A binder for this site on the target, a metalloprotease, must satisfy a largely helical surface that mixes acidic side chains with two arginines and a few nonpolar residues. Covering such a surface strips water from its charged groups, which then need new partners. All structures and binding outcomes described here are computed predictions, and none has been measured.

Target sequence (possibly a single domain): MKITVQRSGGVAGTKKTWTIRPEPPEDTDRWQPLIEACPWDAAAATGGATGQPDRFMYSIRADQRRAVLPEHELTGPWRDLVESARAAAEEEAPPELT

Starting nanobody sequence: QVQLVESGGGLVQAGGSLRLSCTASGRTVSDYNMAWFRQAPGKERDRVSAIYRLDGETWYHDSVKGRFTISRDNAKNTVYLQMNSLKPEDTAVYYCAALDFRSRSGGRPAFYWGQGTQVTVSS

Computed backbone of the complex, before any changes:
């Protein structure tokens, strides 16, 4: 199982990526419920982010599932998944020196 | 481990109000994203509302927006769900949940759950 969250845009036009590879049994016990709670089909219908260069966009991938959301739609189950993935990725990576 | 105890459920007529309480012990509610779920007989457990630890932002399912309000009292280590304008469709067991996204080692559950409190809305 692989989960990738990418945040792009904002005032500085930056891009940041969090990637995790959950192993059994954590993939089934922790991550599968978080992934399944998200409305992946509905996320493709989002259209509202226009003309706002300082707004972040989120690209979320969980194995074969993909979603792209503007920052203001990162709510509910999407927020739960993304916060969990960011926390896990930062825990596994060495701290930044800066 | 965090332990969660719900209270405040009961029988109420349609149009009425209830306030649910979820008191935590072992850990503080401010350490978690906190949520209310509900499960009607024969249905899946659905997320109703949430309050997020970092910024206090709230989230509501569309079916309860404008009627339900989640809040947090850190001094009492308690999360509330104020339910107004209740409908028979709101009849369910309501569960408090704490989301633990601090994953240092594998095998931990995504949510810590209370035992639930029954809400019944009669017509």
């Amino acid at each position: 199982m692989k989960i990738t969250v990418q945040r792009s845009g904002g005032v500085a036009g930056t891009k940041k990526t969090w990637t995790i590879r959950p192993e059994p049994p954590e993939d089934t016990d922790r991550w599968q419920p978080l992934i399944e709670a998200c409305p992946w089909d509905a996320a493709a219908a989002t259209g509202g982010a226009t003309g706002q260069p300082d707004r972040f966009m989120y690209s979320i991938r969980a194995d074969q599932r993909r979603a792209v959301l503007p920052e203001h739609e990162l709510t509910g189950p999407w927020r739960d998944l993304v916060e969990s993935a960011r926390a896990a990725a930062e825990e596994e990576a060495p701290p930044e020196l800066t | 481990q965090v332990q969660l105890v719900e209270s405040g459920g009961g029988l109420v007529q349609a149009g009425g109000s209830l306030r649910l309480s979820c008191t935590a012990s072992g850990r503080t509610v401010s350490d978690y994203n906190m949520a209310w779920f509900r499960q009607a007989p024969g249905k899946e457990r659905d997320r109703v509302s949430a309050i997020y630890r970092l910024d206090g932002e709230t989230w509501y399912h569309d079916s309860v927006k404008g009627r339900f309000t989640i809040s947090r009292d850190n001094a009492k280590n308690t999360v509330y769900l104020q339910m107004n304008s209740l409908k028979p469709e709101d009849t369910a067991v309501y569960y408090c949940a704490a989301l633990d996204f601090r994953s240092r080692s594998g095998g931990r559950p995504a949510f810590y759950w209370g035992q639930g409190t029954q809400v019944t809305v009669s017509s």

Numbering is sequential along each chain and follows no antibody scheme. At the start, the binder's framework Arg47 forms a salt bridge with target Asp80, and Asn33 in CDR1 hydrogen-bonds to target Glu83. In CDR2, Asp55 and Glu57 pair with target Arg79, while CDR3 reaches target Arg30, Asp80, Ser84, Ala87 and Glu91. Every replacement is made in the binder, on the running best, which is initially this starting design.

Owing to the first replacement, serine 103 to aspartate in CDR3, the complex is predicted to weaken. Ser103 rests against target Arg30, so a carboxylate might seem a natural partner, yet the variant has no reliably modelled binding mode. A nearby opposite charge is apparently not enough, and serine stays.

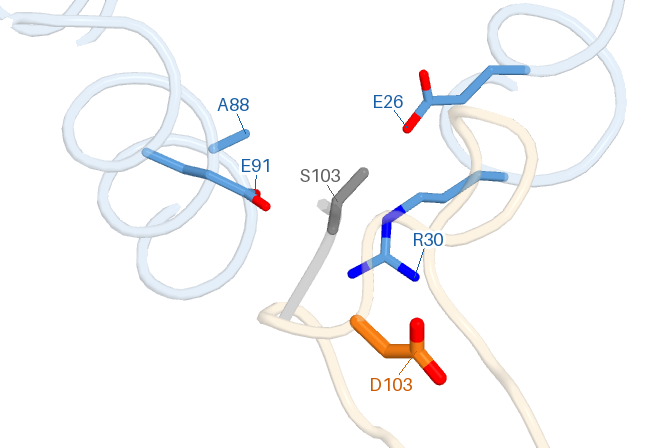
Serine 103 to aspartate is shown near target Arg30 and Glu91, with the old side chain gray, the new one orange and target residues blue. Dashes in these pictures mark polar contacts in a single prediction; a bond that most other predictions lack is treated as absent in the text.

The variant with proline 109 to valine and alanine 110 to lysine, set against the running best, is a weaker predicted binder. Both original CDR3 residues only graze target Asp29 and Arg30, and their successors cannot be placed with confidence. Losing the proline ring may alter the loop, or lysine may be repelled by target Arg30. Neither is kept.

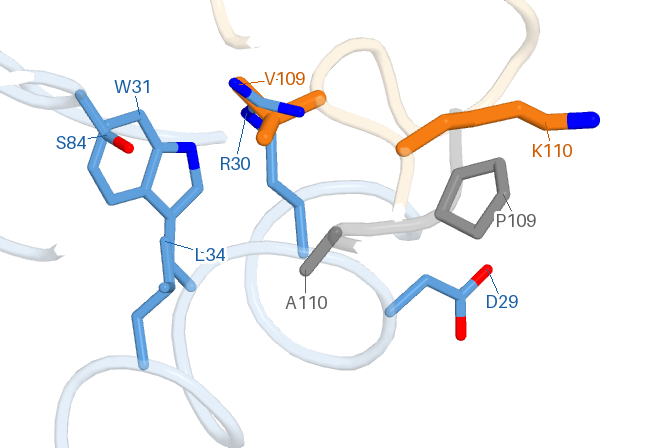
Proline 109 to valine and alanine 110 to lysine are shown with target Asp29, Arg30 and Leu34.

For tryptophan 59 to asparagine with serine 103 to asparagine, the computed call is worse. Trp59 in CDR2 lies across target Thr75, Gly76 and Pro77, while Ser103 meets target Arg30. The variant's contacts are uncertain, and it is discarded. A small amide probably cannot cover that stretch as a broad indole does, although either replacement could be responsible.

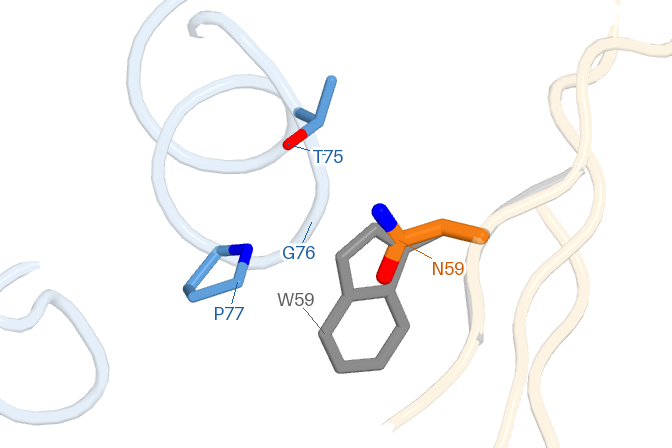
Tryptophan 59 to asparagine is shown beside target Thr75, Gly76 and Pro77.

Changing tyrosine 52 to phenylalanine and arginine 108 to lysine is expected to make the binder looser than the running best. Tyr52 in CDR2 leans on target Arg79 and hydrogen-bonds to target Asp80 and the Gly76 backbone, whereas Arg108 in CDR3 only brushes target Arg30. Phenylalanine lacks the hydroxyl and lysine the guanidinium, but with no dependable model of the complex, the loss cannot be traced to either. The pair is dropped.

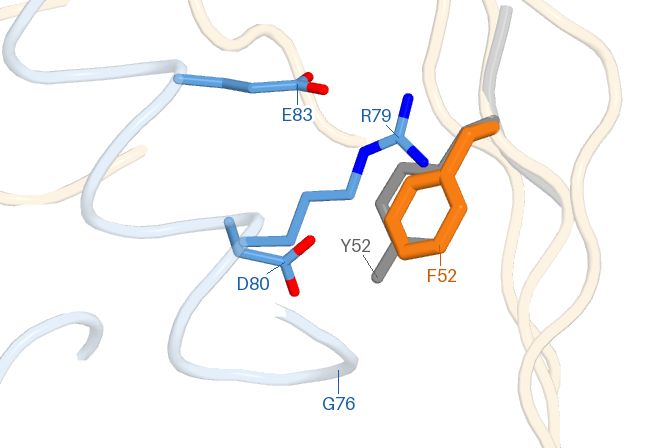
Tyrosine 52 to phenylalanine is shown with target Gly76, Arg79 and Asp80.

With tyrosine 52 to lysine and phenylalanine 101 to alanine in place, the modelled binder appears to underperform the running best. Phe101 in CDR3 covers target Ser84 and Ala87, and its backbone hydrogen-bonds to target Arg30. No clear bound arrangement emerges for the variant, which is set aside. Alanine presumably gives up packing, while lysine would put a positive charge beside target Arg79.

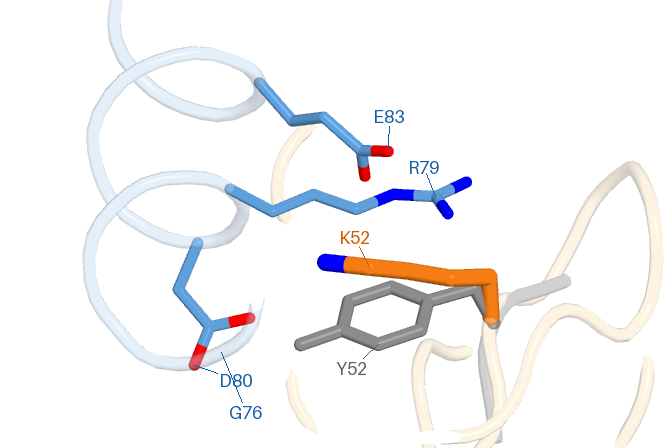
Tyrosine 52 to lysine is shown near target Arg79, Asp80 and Glu83.

As long as serine 105 to isoleucine and phenylalanine 111 to arginine are included, the binder is predicted to trail the running best. In CDR3, Ser105 has no lasting contact with the target and Phe111 scarcely reaches target Asp80. The new residues cannot be located reliably, so contacts do not explain this result. Both original residues remain.

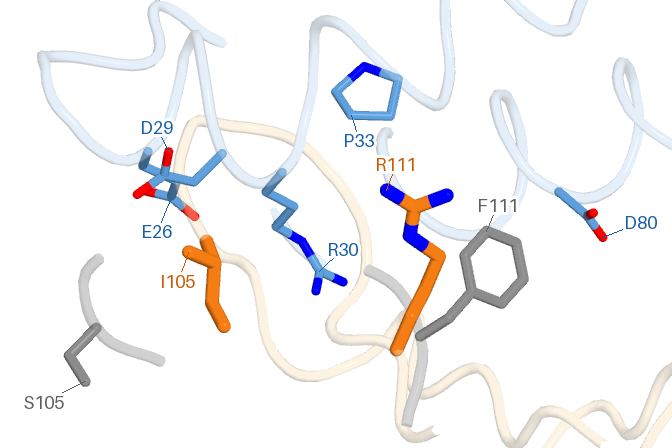
Serine 105 to isoleucine and phenylalanine 111 to arginine are shown with target Arg30, Pro33 and Asp80.

Owing to proline 109 to arginine, the modelled complex weakens. Pro109 makes only glancing contact with target Asp29 and Arg30, yet replacing it alone leaves the binding mode unresolved. Its value may lie in shaping the loop, and a long cation may also fit poorly near target Arg30. The starting design remains the running best.

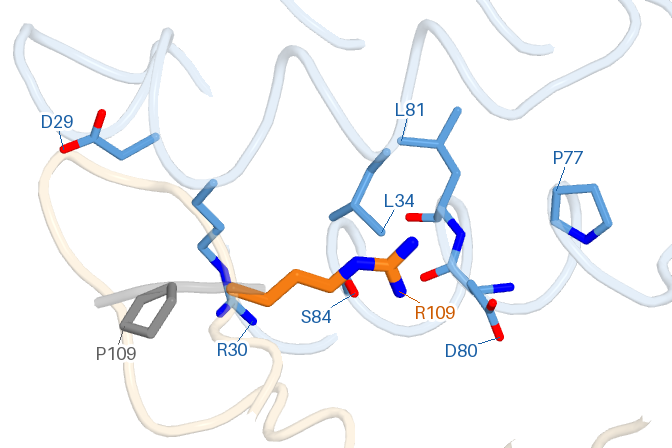
Proline 109 to arginine is shown with target Asp29, Arg30, Leu34 and Asp80.

The variant with arginine 108 to glycine and alanine 110 to tryptophan, set against the running best, is a stronger predicted binder. Both original residues barely meet the target. Now the Gly108 backbone hydrogen-bonds to target Arg30, and Trp110 lies against target Asp29 and Arg30. Between them, Pro109 settles onto target Arg30, Trp31 and Leu34. In exchange, Phe101 loses its backbone bond to target Arg30, and binder Arg104 its packing against target Glu91.

Glycine plausibly removes a repelling charge and lets the backbone approach, while the indole offers a flat face of the kind arginine favors. Their shares cannot be separated, and both are carried forward.

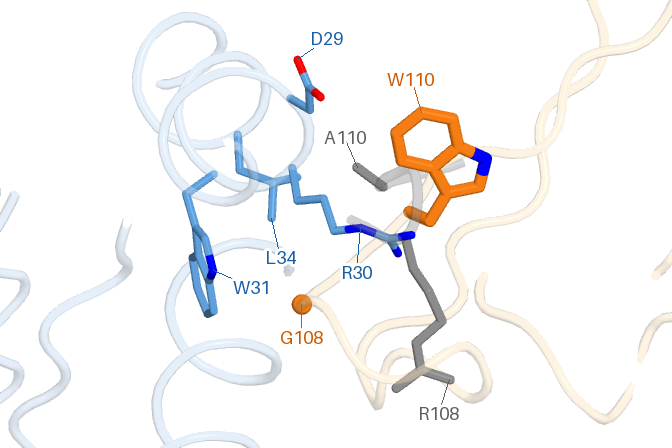
Arginine 108 to glycine and alanine 110 to tryptophan are shown with target Asp29, Arg30, Trp31 and Leu34.

For tyrosine 52 to glutamine with phenylalanine 111 to valine, the computed call is far worse. In the new running best, Tyr52 keeps its hydrogen bonds and lies against target Arg79 and Asp80, and Phe111 rests on target Leu34. The variant cannot be positioned with confidence and is rejected. Removing both rings may cost packing at separate parts of the site.

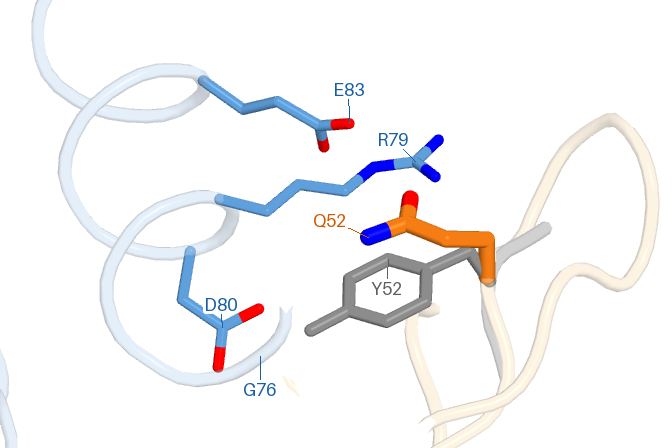
Tyrosine 52 to glutamine is shown with target Gly76, Arg79 and Asp80.

Changing phenylalanine 101 to arginine and tryptophan 110 to histidine is expected to make the binder much looser. Phe101 now sits on target Glu83, Ser84 and Ala87, and Trp110 on target Asp29 and Arg30. Arginine could in principle pair with target Glu83, but no credible complex supports this. Both replacements trade nonpolar surface for polar groups, which may explain the loss, and neither is retained.

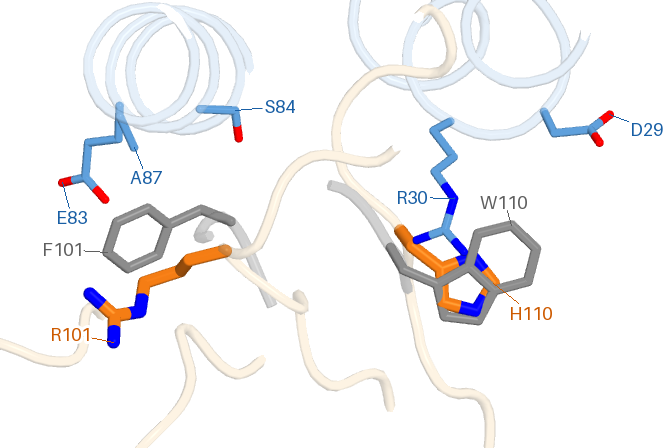
Phenylalanine 101 to arginine and tryptophan 110 to histidine are shown with target Asp29, Arg30, Glu83 and Ser84.

With tyrosine 52 to alanine and serine 103 to asparagine in place, the modelled binder appears to fall far short of the running best. Alanine removes the ring that meets target Arg79 and Asp80, and asparagine enlarges a residue that now hydrogen-bonds to target Arg30. A gap at one position or crowding at the other is plausible, though the new contacts are undetermined. The running best stands.

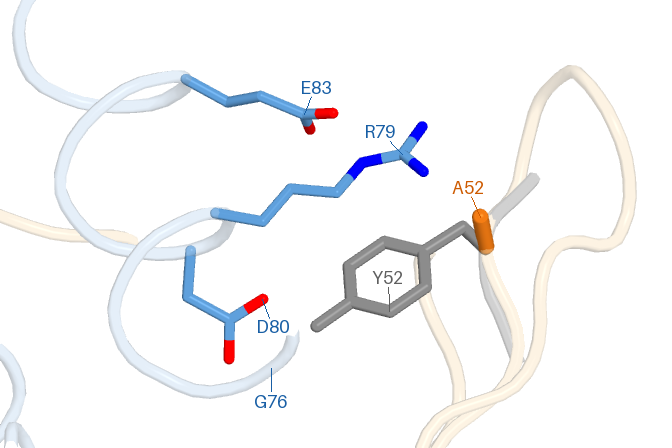
Tyrosine 52 to alanine is shown beside target Gly76, Arg79 and Asp80.

As long as proline 109 to glycine is included, the binder is predicted to underperform the running best by a wide margin. Pro109 nestles among target Arg30, Trp31, Leu34 and Ser84, spanning two helical segments, whereas the glycine variant finds no convincing fit. This step isolates the proline, whose ring probably supplies both nonpolar contact and backbone rigidity. Proline stays.

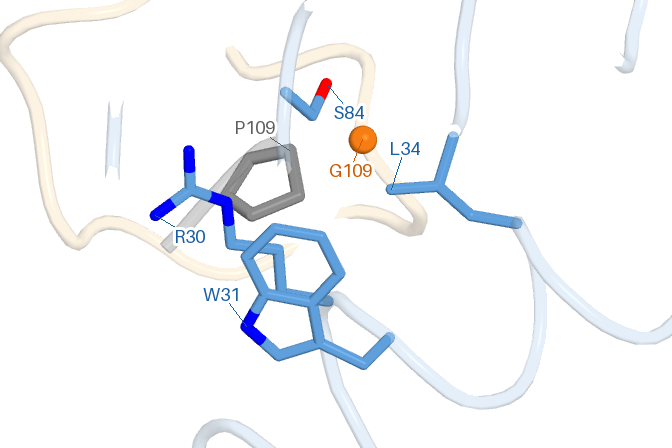
Proline 109 to glycine is shown among target Arg30, Trp31, Leu34 and Ser84.

Owing to phenylalanine 101 to isoleucine, the complex is predicted to strengthen. Ile101 keeps the contacts with target Glu83 and Ser84 but not Ala87, and binder Tyr52 stops packing against target Asp80. These losses do not explain the gain, although a compact, branched side chain may suit the helix surface better than a ring. Ile101 joins the running best.

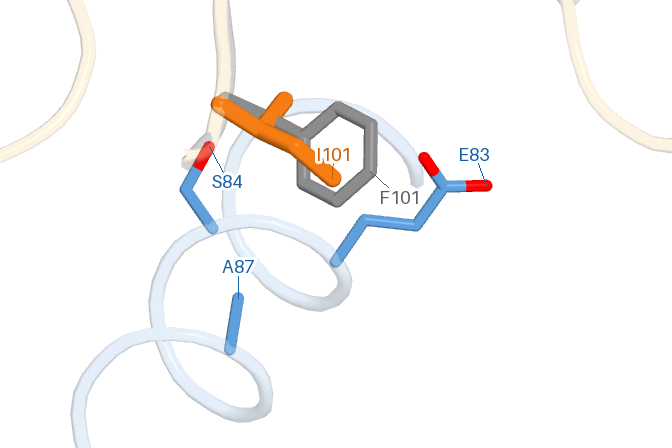
Phenylalanine 101 to isoleucine is shown with target Glu83, Ser84 and Ala87.

The variant with glycine 106 to proline and phenylalanine 111 to histidine, set against the running best, is a far weaker predicted binder. Gly106 in CDR3 skims target Glu26 and Phe111 rests on target Leu34, but neither successor holds a steady contact. Binder Leu99 also leaves target Leu34 and Asp80, and Gly108 loses its bond to target Arg30. A new Ile101 backbone bond to target Arg30 and a salt bridge from Arg104 to target Glu91 do not compensate. The loop seems to shift away from its nonpolar contacts, and the pair is discarded.

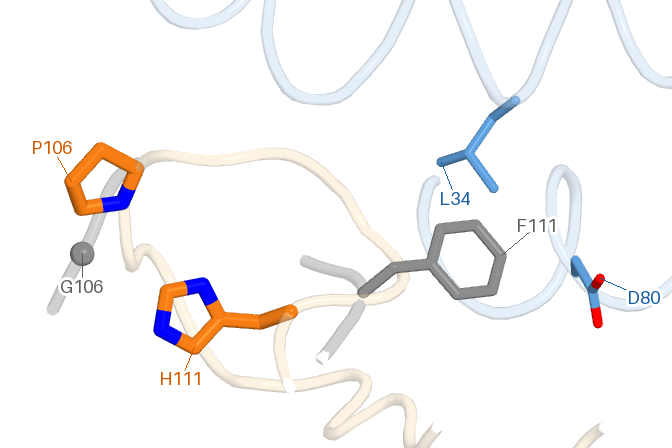
Glycine 106 to proline and phenylalanine 111 to histidine are shown with target Leu34 and Asp80.

For leucine 99 to valine with glycine 106 to asparagine, the computed call is worse. Leu99 in CDR3 touches target Leu34 and Asp80, whereas Val99 has no stable partner, perhaps because it is too short. Asn106 only grazes target Pro22 and Glu26. Binder Arg47 shifts its packing from target Pro77 to Gly76, Pro109 loses target Arg30, and Trp110 loses target Asp29. Neither replacement is kept.

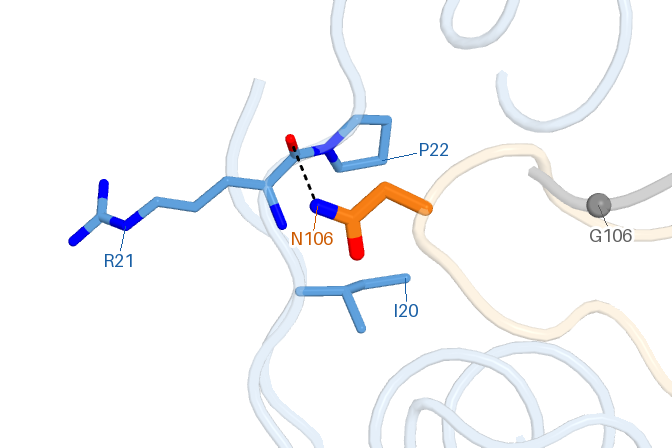
Glycine 106 to asparagine is shown near target Ile20, Arg21 and Pro22.

Changing tyrosine 52 to phenylalanine and serine 103 to glycine is expected to make the binder tighter than the running best. Phe52 gives up the tyrosine's hydrogen bonds but lies against target Gly76 and Arg79, and Gly103 only brushes target Arg30, to which serine was bonded. New hydrogen bonds join binder Asn33 to target Asp80 and binder Glu57 to target Thr75, possibly offsetting those losses. Phe52 earlier belonged to a losing pair, so its partner replacement or the remodelled CDR3 may make the difference. Both replacements are retained.

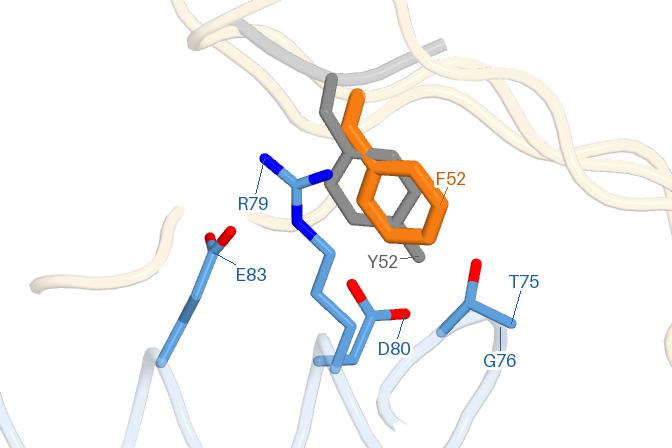
Tyrosine 52 to phenylalanine is shown with target Thr75, Gly76, Arg79 and Asp80.

The best design overall carries Phe52, Ile101, Gly103, Gly108 and Trp110. It is predicted to bind far better than the starting nanobody, with moderate confidence in the modelled interface.

Final sequence: QVQLVESGGGLVQAGGSLRLSCTASGRTVSDYNMAWFRQAPGKERDRVSAIFRLDGETWYHDSVKGRFTISRDNAKNTVYLQMNSLKPEDTAVYYCAALDIRGRSGGGPWFYWGQGTQVTVSS

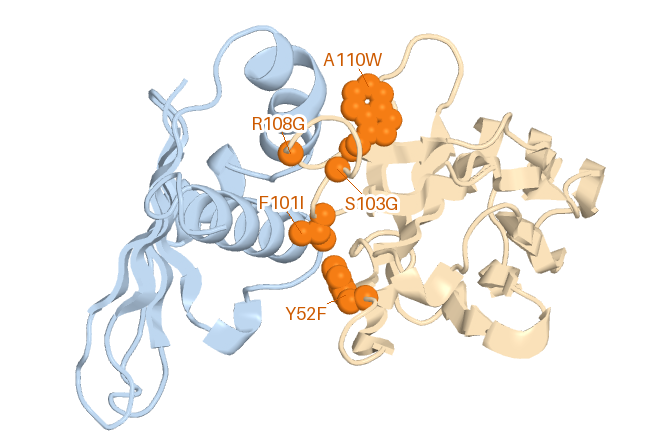
The whole final complex is shown with the target pale blue, the binder pale orange and the side chains that differ from the start as orange spheres.

The predictions favor a binder that answers this target's charges around a closely packed center. Binder Arg47, Arg53 and Arg102 pair with target Asp80, Glu83 and Glu91, respectively. Binder Asp55 and Glu57 meet target Arg79, and Asn33 hydrogen-bonds to target Asp80 and Glu83. Near target Gly76, aromatic rings are favored at binder positions 52 and 59, with the hydroxyl at 52 dispensable in the final setting.

In CDR3, the clearest preferences, each tested alone, are proline at 109 and isoleucine over phenylalanine at 101. Paired replacements support Gly108 and Trp110 against target Arg30, Leu99 and Phe111 against target Leu34, and a very small residue at 103. The predictions disfavor aspartate at 103 and arginine or glycine at 109. More tentatively, they argue against removing the rings at 52 and 59, shortening Leu99, replacing Gly106, or putting small or polar side chains at 101, 110 and 111.